Biochemist: How does a small helical binder grip a site made mostly of loops, where greasy side chains and exposed backbone lie among charges of both signs? Our target is a MaoC/PaaZ C-terminal domain-containing protein from Rhodococcus.

The target sequence is: MGTATKQAFYYEDFDIGDTFVTPSRTVGLAEVSTFAGLSGDFNPIHTDDVFAKKSQFGERIAHGVLGMSIVTGLVTRLGVFEACTIALLGIEDWRFKGPVFDGDTIRVEVLIEDKKVTSDGERGVLRRRYRVLNQRDEIVQEGVMPLLVHLRPE

The starting design, a 64-residue minibinder, is: MSEDEREEALEIFLMTLRHRLRKALEEAEKNGDDEEASKKIRKIVKEFLNMYLNGEPEEFLEFL

Structural biologist: It has to cover the nonpolar patches without leaving polar groups buried and unpaired. Every structure and change in binding we discuss is a prediction, not a measurement.

Biochemist: The first round is E8D with F63Y. The binder's Glu8 pairs with target Arg95, and its Phe63 rests against target Ile45 and Phe57. Would ordering this give me a better binder?

Structural biologist: Yes, a better one by prediction, so both mutations carry forward. Asp8 keeps the salt bridge, Tyr63 also reaches target Asn43, and binder Glu11 now pairs with target Lys97. A hydroxyl may suit this partly polar patch, though either mutation could be responsible.

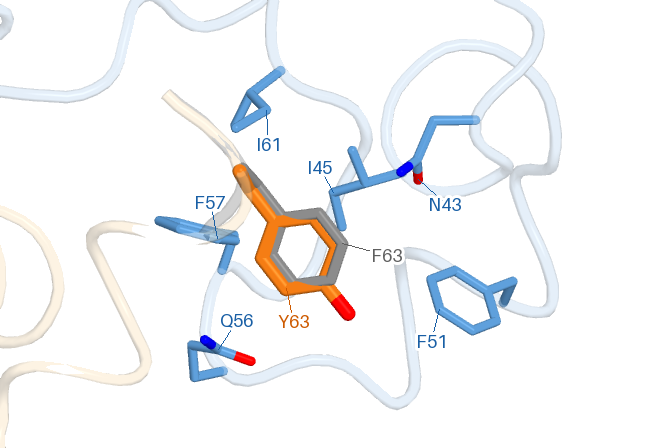
F63Y beside target Asn43, Ile45, Phe51 and Phe57, with the old side chain gray, the new one orange and target residues blue. Throughout, dashed lines are the polar contacts of just the one model drawn; the text goes by what most predictions agree on, which may be fewer bonds.

Biochemist: Next come D4E and R18E. Binder Asp4 grazes target Arg95, and Arg18 forms a salt bridge with target Glu138. Would you expect the hold to loosen?

Structural biologist: No, the predicted hold is about the same, and we keep the previous design. Glu4 gains a salt bridge to Arg95, while Glu18 puts a negative charge near Glu138. The effects may cancel.

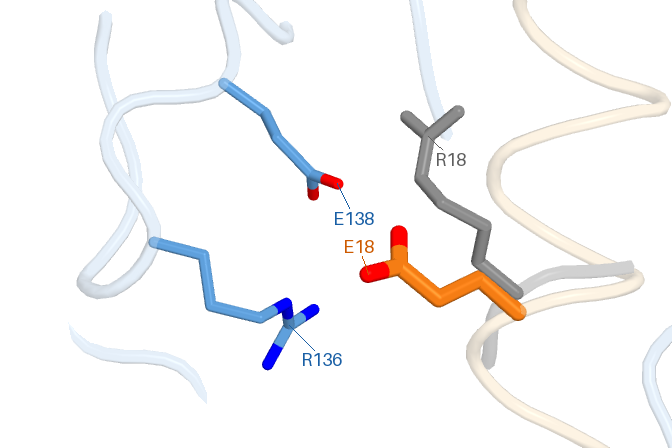
R18E with target Arg136 and Glu138.

Biochemist: In what direction, if any, would F60Q with Y63S move binding? Binder Phe60 lies against target Gln56 and Phe57, and Tyr63 against target Asn43, Ile45 and Phe57.

Structural biologist: Computed binding stays roughly put, so neither is adopted. Both new residues lack lasting target contacts, although binder Thr16 picks up target Gln56. The contacts don't explain why losing these rings costs so little.

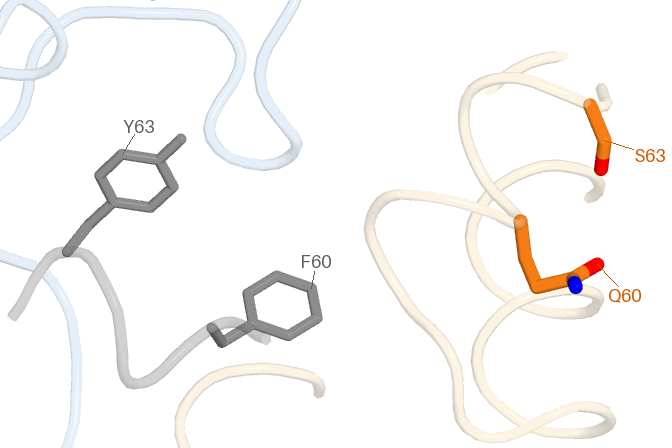
Y63S and F60Q, with the old binder laid onto the new pose.

Biochemist: Would E5F with E11W be a better binder to order? Binder Glu5 only brushes target Arg95, while Glu11 pairs with target Lys97.

Structural biologist: No, it is predicted to be worse. Phe5 finds no stable partner. Trp11 leans on Lys97 and hydrogen-bonds to the target backbone there and at Ile139, but perhaps that cannot repay a lost charge pair and an unused greasy ring.

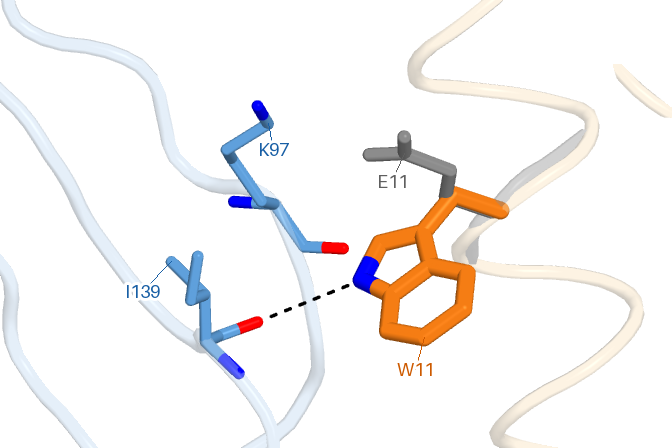
E11W with target Lys97 and Ile139.

Biochemist: Take E11N with I12A. Binder Glu11 has that salt bridge, and Ile12 presses against the same target lysine. Does the hold loosen?

Structural biologist: No, it tightens in the model, and this becomes the best design so far. Both new residues only skim the target, but binder Asp8 settles against Lys97 and Tyr63 reaches target Phe51, while Phe60 leaves target Phe57. Smaller side chains may let the helix sit closer.

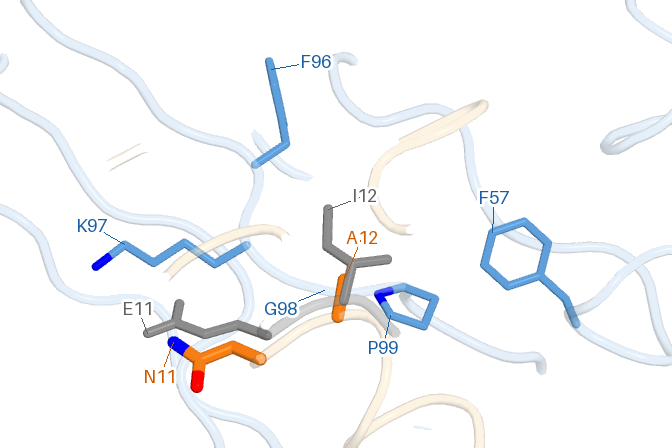
I12A and E11N near target Phe57, Lys97, Gly98 and Pro99.

Biochemist: Which way would R20E with L64R move binding? Binder Arg20 hydrogen-bonds to the target's Gln56 backbone and lies along Phe57 and Gly58. Binder Leu64 nestles among target Phe57, Phe96, Gly98 and Pro99, making a backbone hydrogen bond with Gly64.

Structural biologist: Sharply downward in the prediction, with no reliable binding arrangement left. Glutamate cannot donate arginine's hydrogen bond, and Arg64 would bring charge into a largely nonpolar pocket. Either could be responsible.

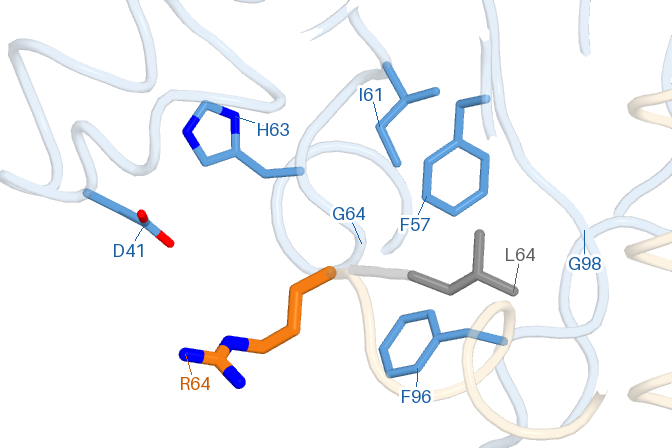
L64R near target Asp41, Phe57, Ile61, Gly64 and Phe96.

Biochemist: Should I order H19F with Y63W for a better binder? Binder His19 hydrogen-bonds to target Glu59 and touches Phe101. Binder Tyr63 meets target Asn43, Ile45, Phe51 and Phe57.

Structural biologist: No, the prediction is far worse, and the binder's placement becomes uncertain. Phenylalanine cannot make histidine's hydrogen bond, and tryptophan may be too bulky, but the effects aren't separable.

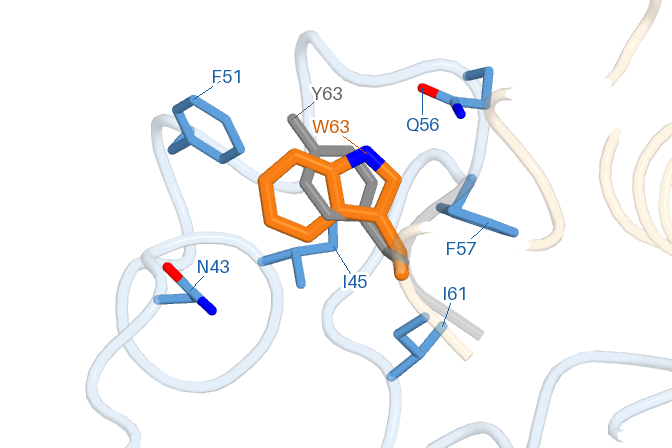
Y63W near target Asn43, Ile45, Phe51 and Phe57.

Biochemist: Would N11E with Y63I loosen the grip? Binder Asn11 is scarcely in contact with target Lys97, and Tyr63 sits as before.

Structural biologist: Yes, the modelled grip loosens. Glu11 fails to recover its salt bridge, and Ile63 keeps only target Ile45 and Phe57. Binder Glu59 also loses a backbone hydrogen bond to target Gln56. Isoleucine's shorter reach may contribute, though serine was tolerated here earlier.

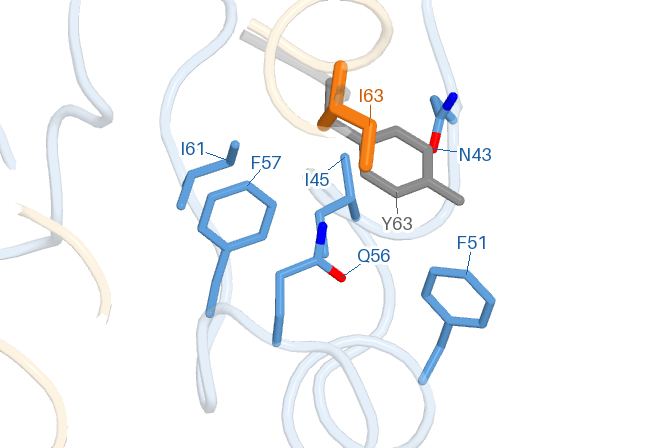
Y63I near target Asn43, Ile45, Phe51 and Phe57.

Biochemist: Where would H19M with L64W send binding? Binder His19 lies by target Glu59 and Phe101, and Leu64 in the pocket by target Phe96.

Structural biologist: Far downward, by prediction, with no trustworthy arrangement to inspect. Methionine gives up the hydrogen bond, and tryptophan may overfill the pocket.

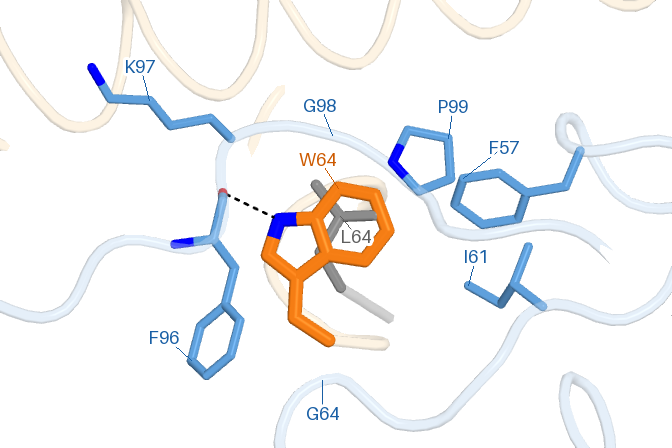
L64W near target Phe57, Phe96, Gly98 and Pro99.

Biochemist: Would M15I with F48L buy me a better binder? Binder Met15 lies across target Gly98, Pro99 and Glu138, while Phe48 hardly reaches target Gln56.

Structural biologist: Yes, a better one as computed, and it is now the best design so far. Ile15 keeps Pro99 and Glu138, and Leu48 contacts Gln56. Binder Asp8 adds a salt bridge to target Lys97, Asn11 hydrogen-bonds to the target's Ile139 backbone, and His19 sits against target Glu59. Compact isoleucine may help its neighbours seat.

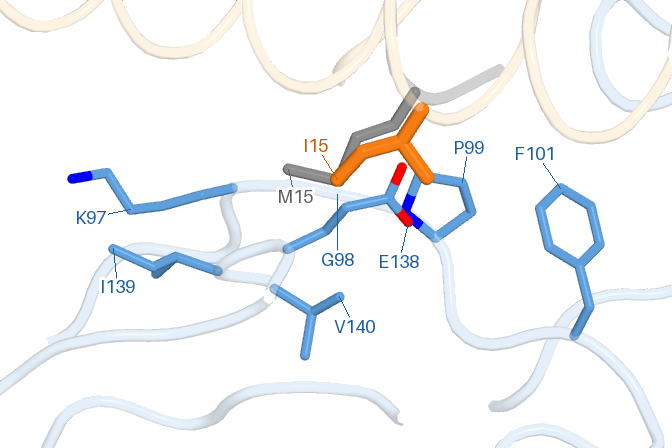
M15I near target Gly98, Pro99, Phe101 and Glu138.

Biochemist: This round is D4E with A12N. Binder Asp4 skims target Arg95, and Ala12 shares a backbone hydrogen bond with target Lys97. Do you expect a looser hold?

Structural biologist: Yes, the predicted hold loosens, so we leave it. Glu4 pairs with Arg95, and Asn12 keeps the backbone bond and touches target Gly98, but binder Leu64 loses its bond to target Gly64. Extra bulk at position 12 may nudge the nearby chain end.

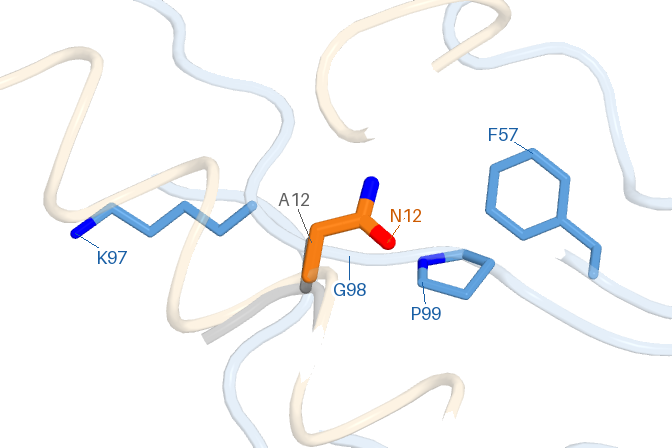
A12N near target Phe57, Lys97, Gly98 and Pro99.

Biochemist: In which direction would A12I with Y63F take binding? Binder Ala12 has that backbone bond, and Tyr63 now touches target Asn43, Ile45 and Phe51.

Structural biologist: Downward, in the model. Phe63 keeps those neighbours, and both new residues touch target Phe57. But Ile12 lies against target Lys97 without the backbone bond, and binder Asp8 loses that lysine. Isoleucine plausibly props the helix away.

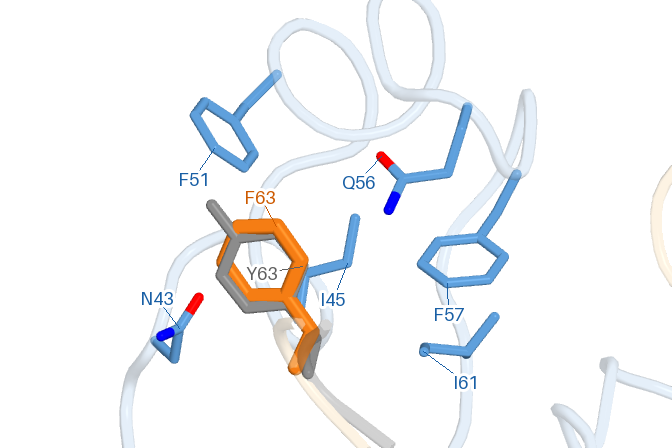
Y63F near target Asn43, Ile45, Phe51 and Phe57.

Biochemist: Would ordering L48F with P57I get me something better? Binder Leu48 touches target Gln56, while binder Pro57 has no regular target partner.

Structural biologist: No, an equivalent binder by prediction, so nothing changes. Phe48 only grazes Gln56, Ile57 stays clear, and binder Met51 and Arg20 lose contact with target Gln56 and Phe57, respectively. This hints that M15I mattered more than F48L in their shared round.

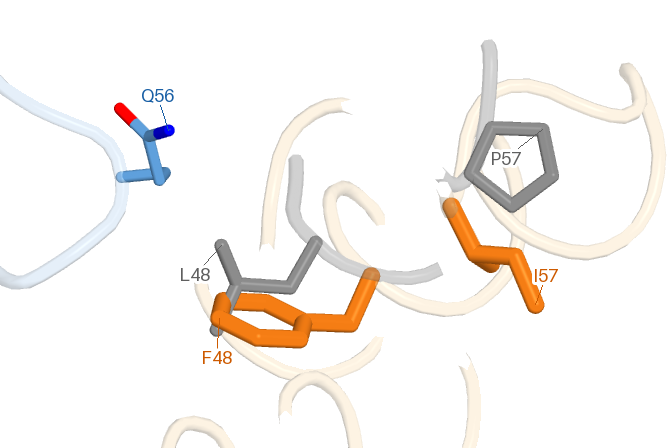
L48F and P57I with target Gln56.

Biochemist: Would A12S with H19M slacken the hold? Binder Ala12 bonds to the target's Lys97 backbone, and His19 hydrogen-bonds to target Glu59 while touching Phe101.

Structural biologist: Yes, the computed hold loosens greatly. Ser12 preserves the backbone bond, and Met19 still touches Glu59 and Phe101, but its side chain makes no hydrogen bond. That loss is the likelier cause, although serine may contribute.

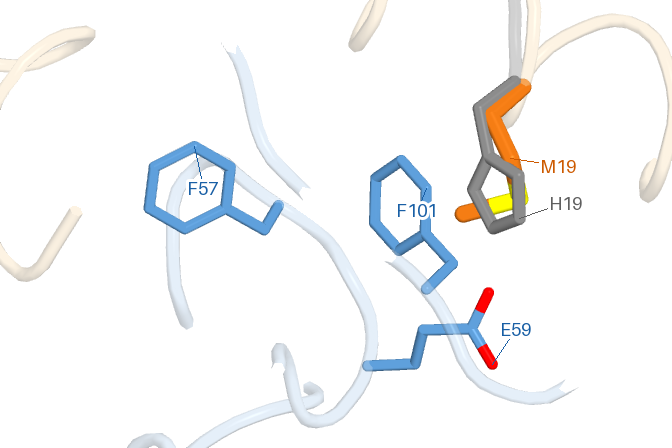
H19M with target Phe57, Glu59 and Phe101.

Biochemist: How would I15M with Y63F move binding? Binder Ile15 rests against target Pro99 and Glu138, and Tyr63 against target Asn43, Ile45 and Phe51.

Structural biologist: Downward, as predicted. Met15 adds target Gly98, and Phe63 trades target Phe51 for Phe57. Binder Asn11 and Ala12 lose their hydrogen bonds to the target backbone. Methionine may hold that stretch away, though the missing hydroxyl could matter too.

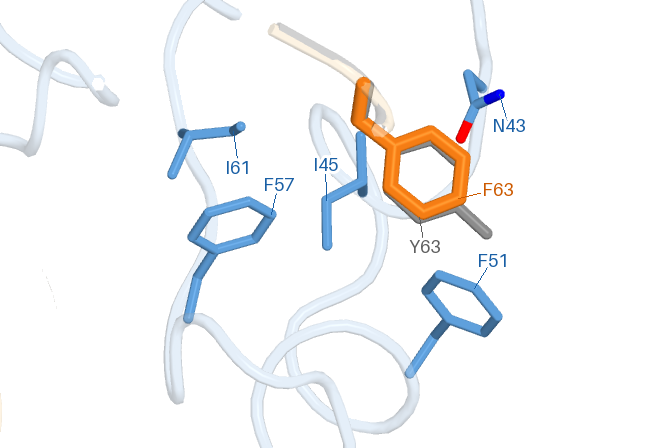
Y63F near target Asn43, Ile45, Phe51, Phe57 and Ile61.

Biochemist: Is R20L with L64Q a better binder to order? Binder Arg20 bonds to the target's Gln56 backbone, and Leu64 occupies the pocket by target Phe96.

Structural biologist: No, a worse one in the model. Leu20 retains only target Gly58, and Gln64 only target Phe96 and Gly98. Both positions lose their hydrogen bonds, and a polar amide probably suits the pocket less well.

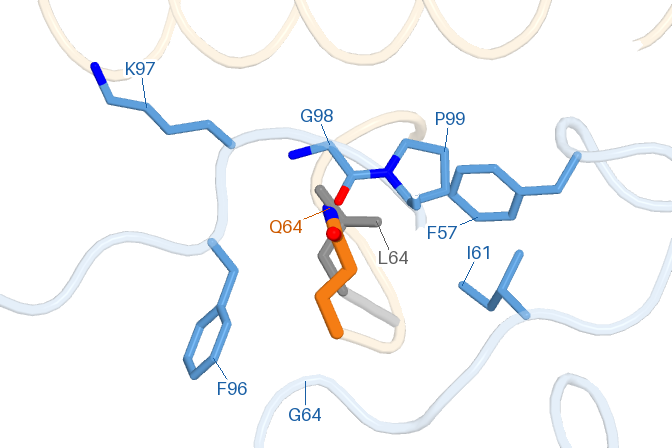
L64Q near target Phe57, Gly64, Phe96, Gly98 and Pro99.

Biochemist: Would you expect R18W with L64H to loosen things? Binder Arg18 pairs with target Glu138, and Leu64 sits in its pocket.

Structural biologist: Yes, the predicted hold loosens. Trp18 makes no lasting contact, and His64 keeps most of leucine's partners but loses target Phe57. Since an earlier round tolerated losing Arg18, I lean toward histidine's shape and polarity as the cause.

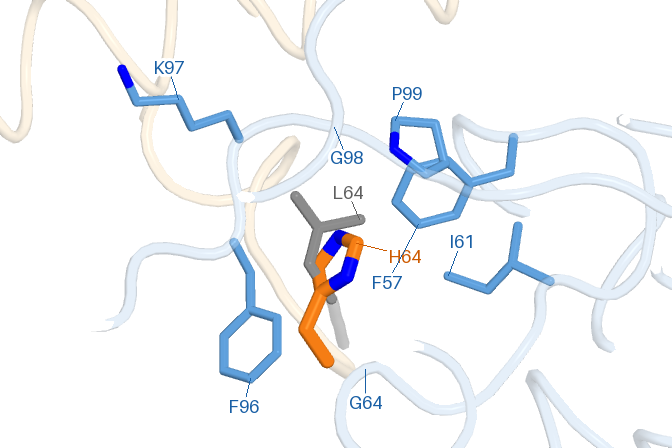
L64H near target Phe57, Gly64, Phe96, Gly98 and Pro99.

Biochemist: Which way does binding go with R22L and F60R? Binder Arg22 lies against target Arg136, a like charge, and Phe60 against target Gln56.

Structural biologist: Steeply downward, by prediction. Leu22 still touches Arg136, but binder Arg18 now approaches it, so repulsion may simply relocate. Arg60 scarcely reaches Gln56. These contacts don't fully explain so large a drop.

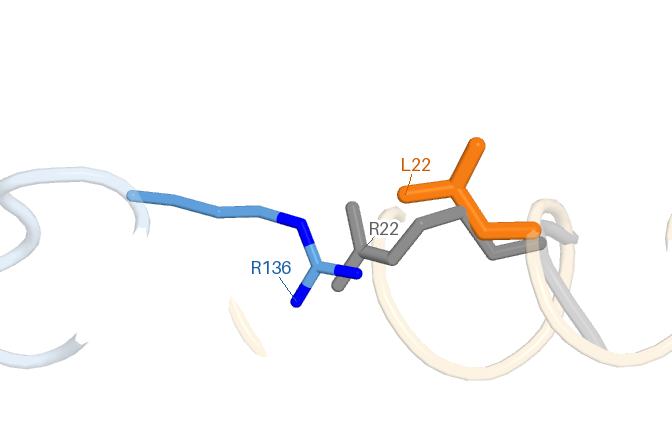
R22L with target Arg136.

Biochemist: Would Y63R with L64M give me a better binder? Binder Tyr63 touches target Asn43, Ile45 and Phe51, and Leu64 fills the pocket by target Phe96.

Structural biologist: No, it is computed to be worse. Arg63 has no settled contact, and Met64 leaves the pocket, making only a backbone hydrogen bond to target Asn43. The tail apparently loses its seat.

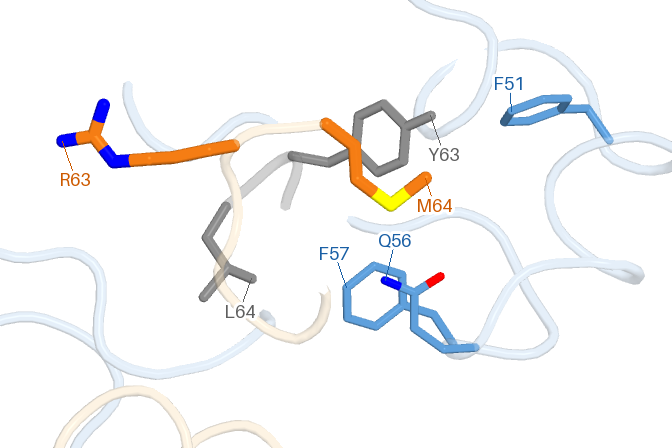
L64M and Y63R near target Phe51, Gln56 and Phe57, with the old binder laid onto the new pose.

Biochemist: Which design comes out best overall?

Structural biologist: The one carrying E8D, E11N, I12A, M15I, F48L and F63Y. Its predicted binding is far better than the start's, and its interface is modelled with confidence.

Its sequence is: MSEDEREDALNAFLITLRHRLRKALEEAEKNGDDEEASKKIRKIVKELLNMYLNGEPEEFLEYL

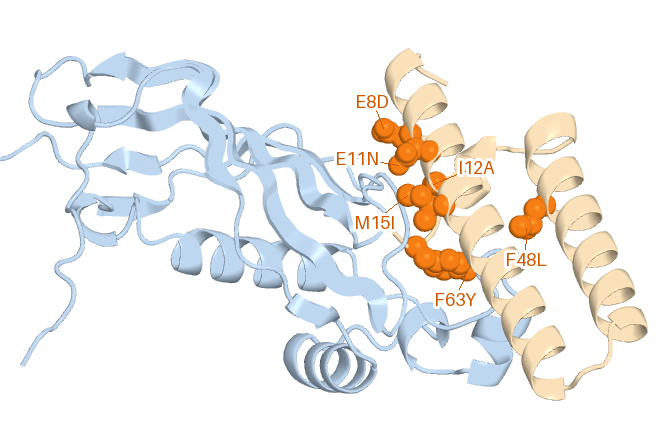
The final complex, with the target pale blue, the binder pale orange and side chains that differ from the start as orange spheres.

Biochemist: So what does this target want from a binder?

Structural biologist: With the caution that mutations came in pairs, the predictions favor a closely seated first helix. That means binder Asp8 pairing with target Arg95 and Lys97, Asn11 hydrogen-bonding to the target backbone, tiny Ala12 allowing a backbone bond to Lys97, and compact Ile15 against target Pro99 and Glu138. Further along, they favor hydrogen-bond donors: His19 for target Glu59 and Arg20 for the target's Gln56 backbone.

At the binder's tail, they favor nonpolar Leu64 in the pocket by target Phe96 and, less firmly, Tyr63 beside target Asn43, Ile45 and Phe51. Positions 4, 18, 48 and 57 look more forgiving. They disfavor added bulk at 12, nonpolar replacements at 19, and polar, charged or oversized residues at 64. An extra salt bridge, or removing an apparent charge clash, does not guarantee better predicted binding.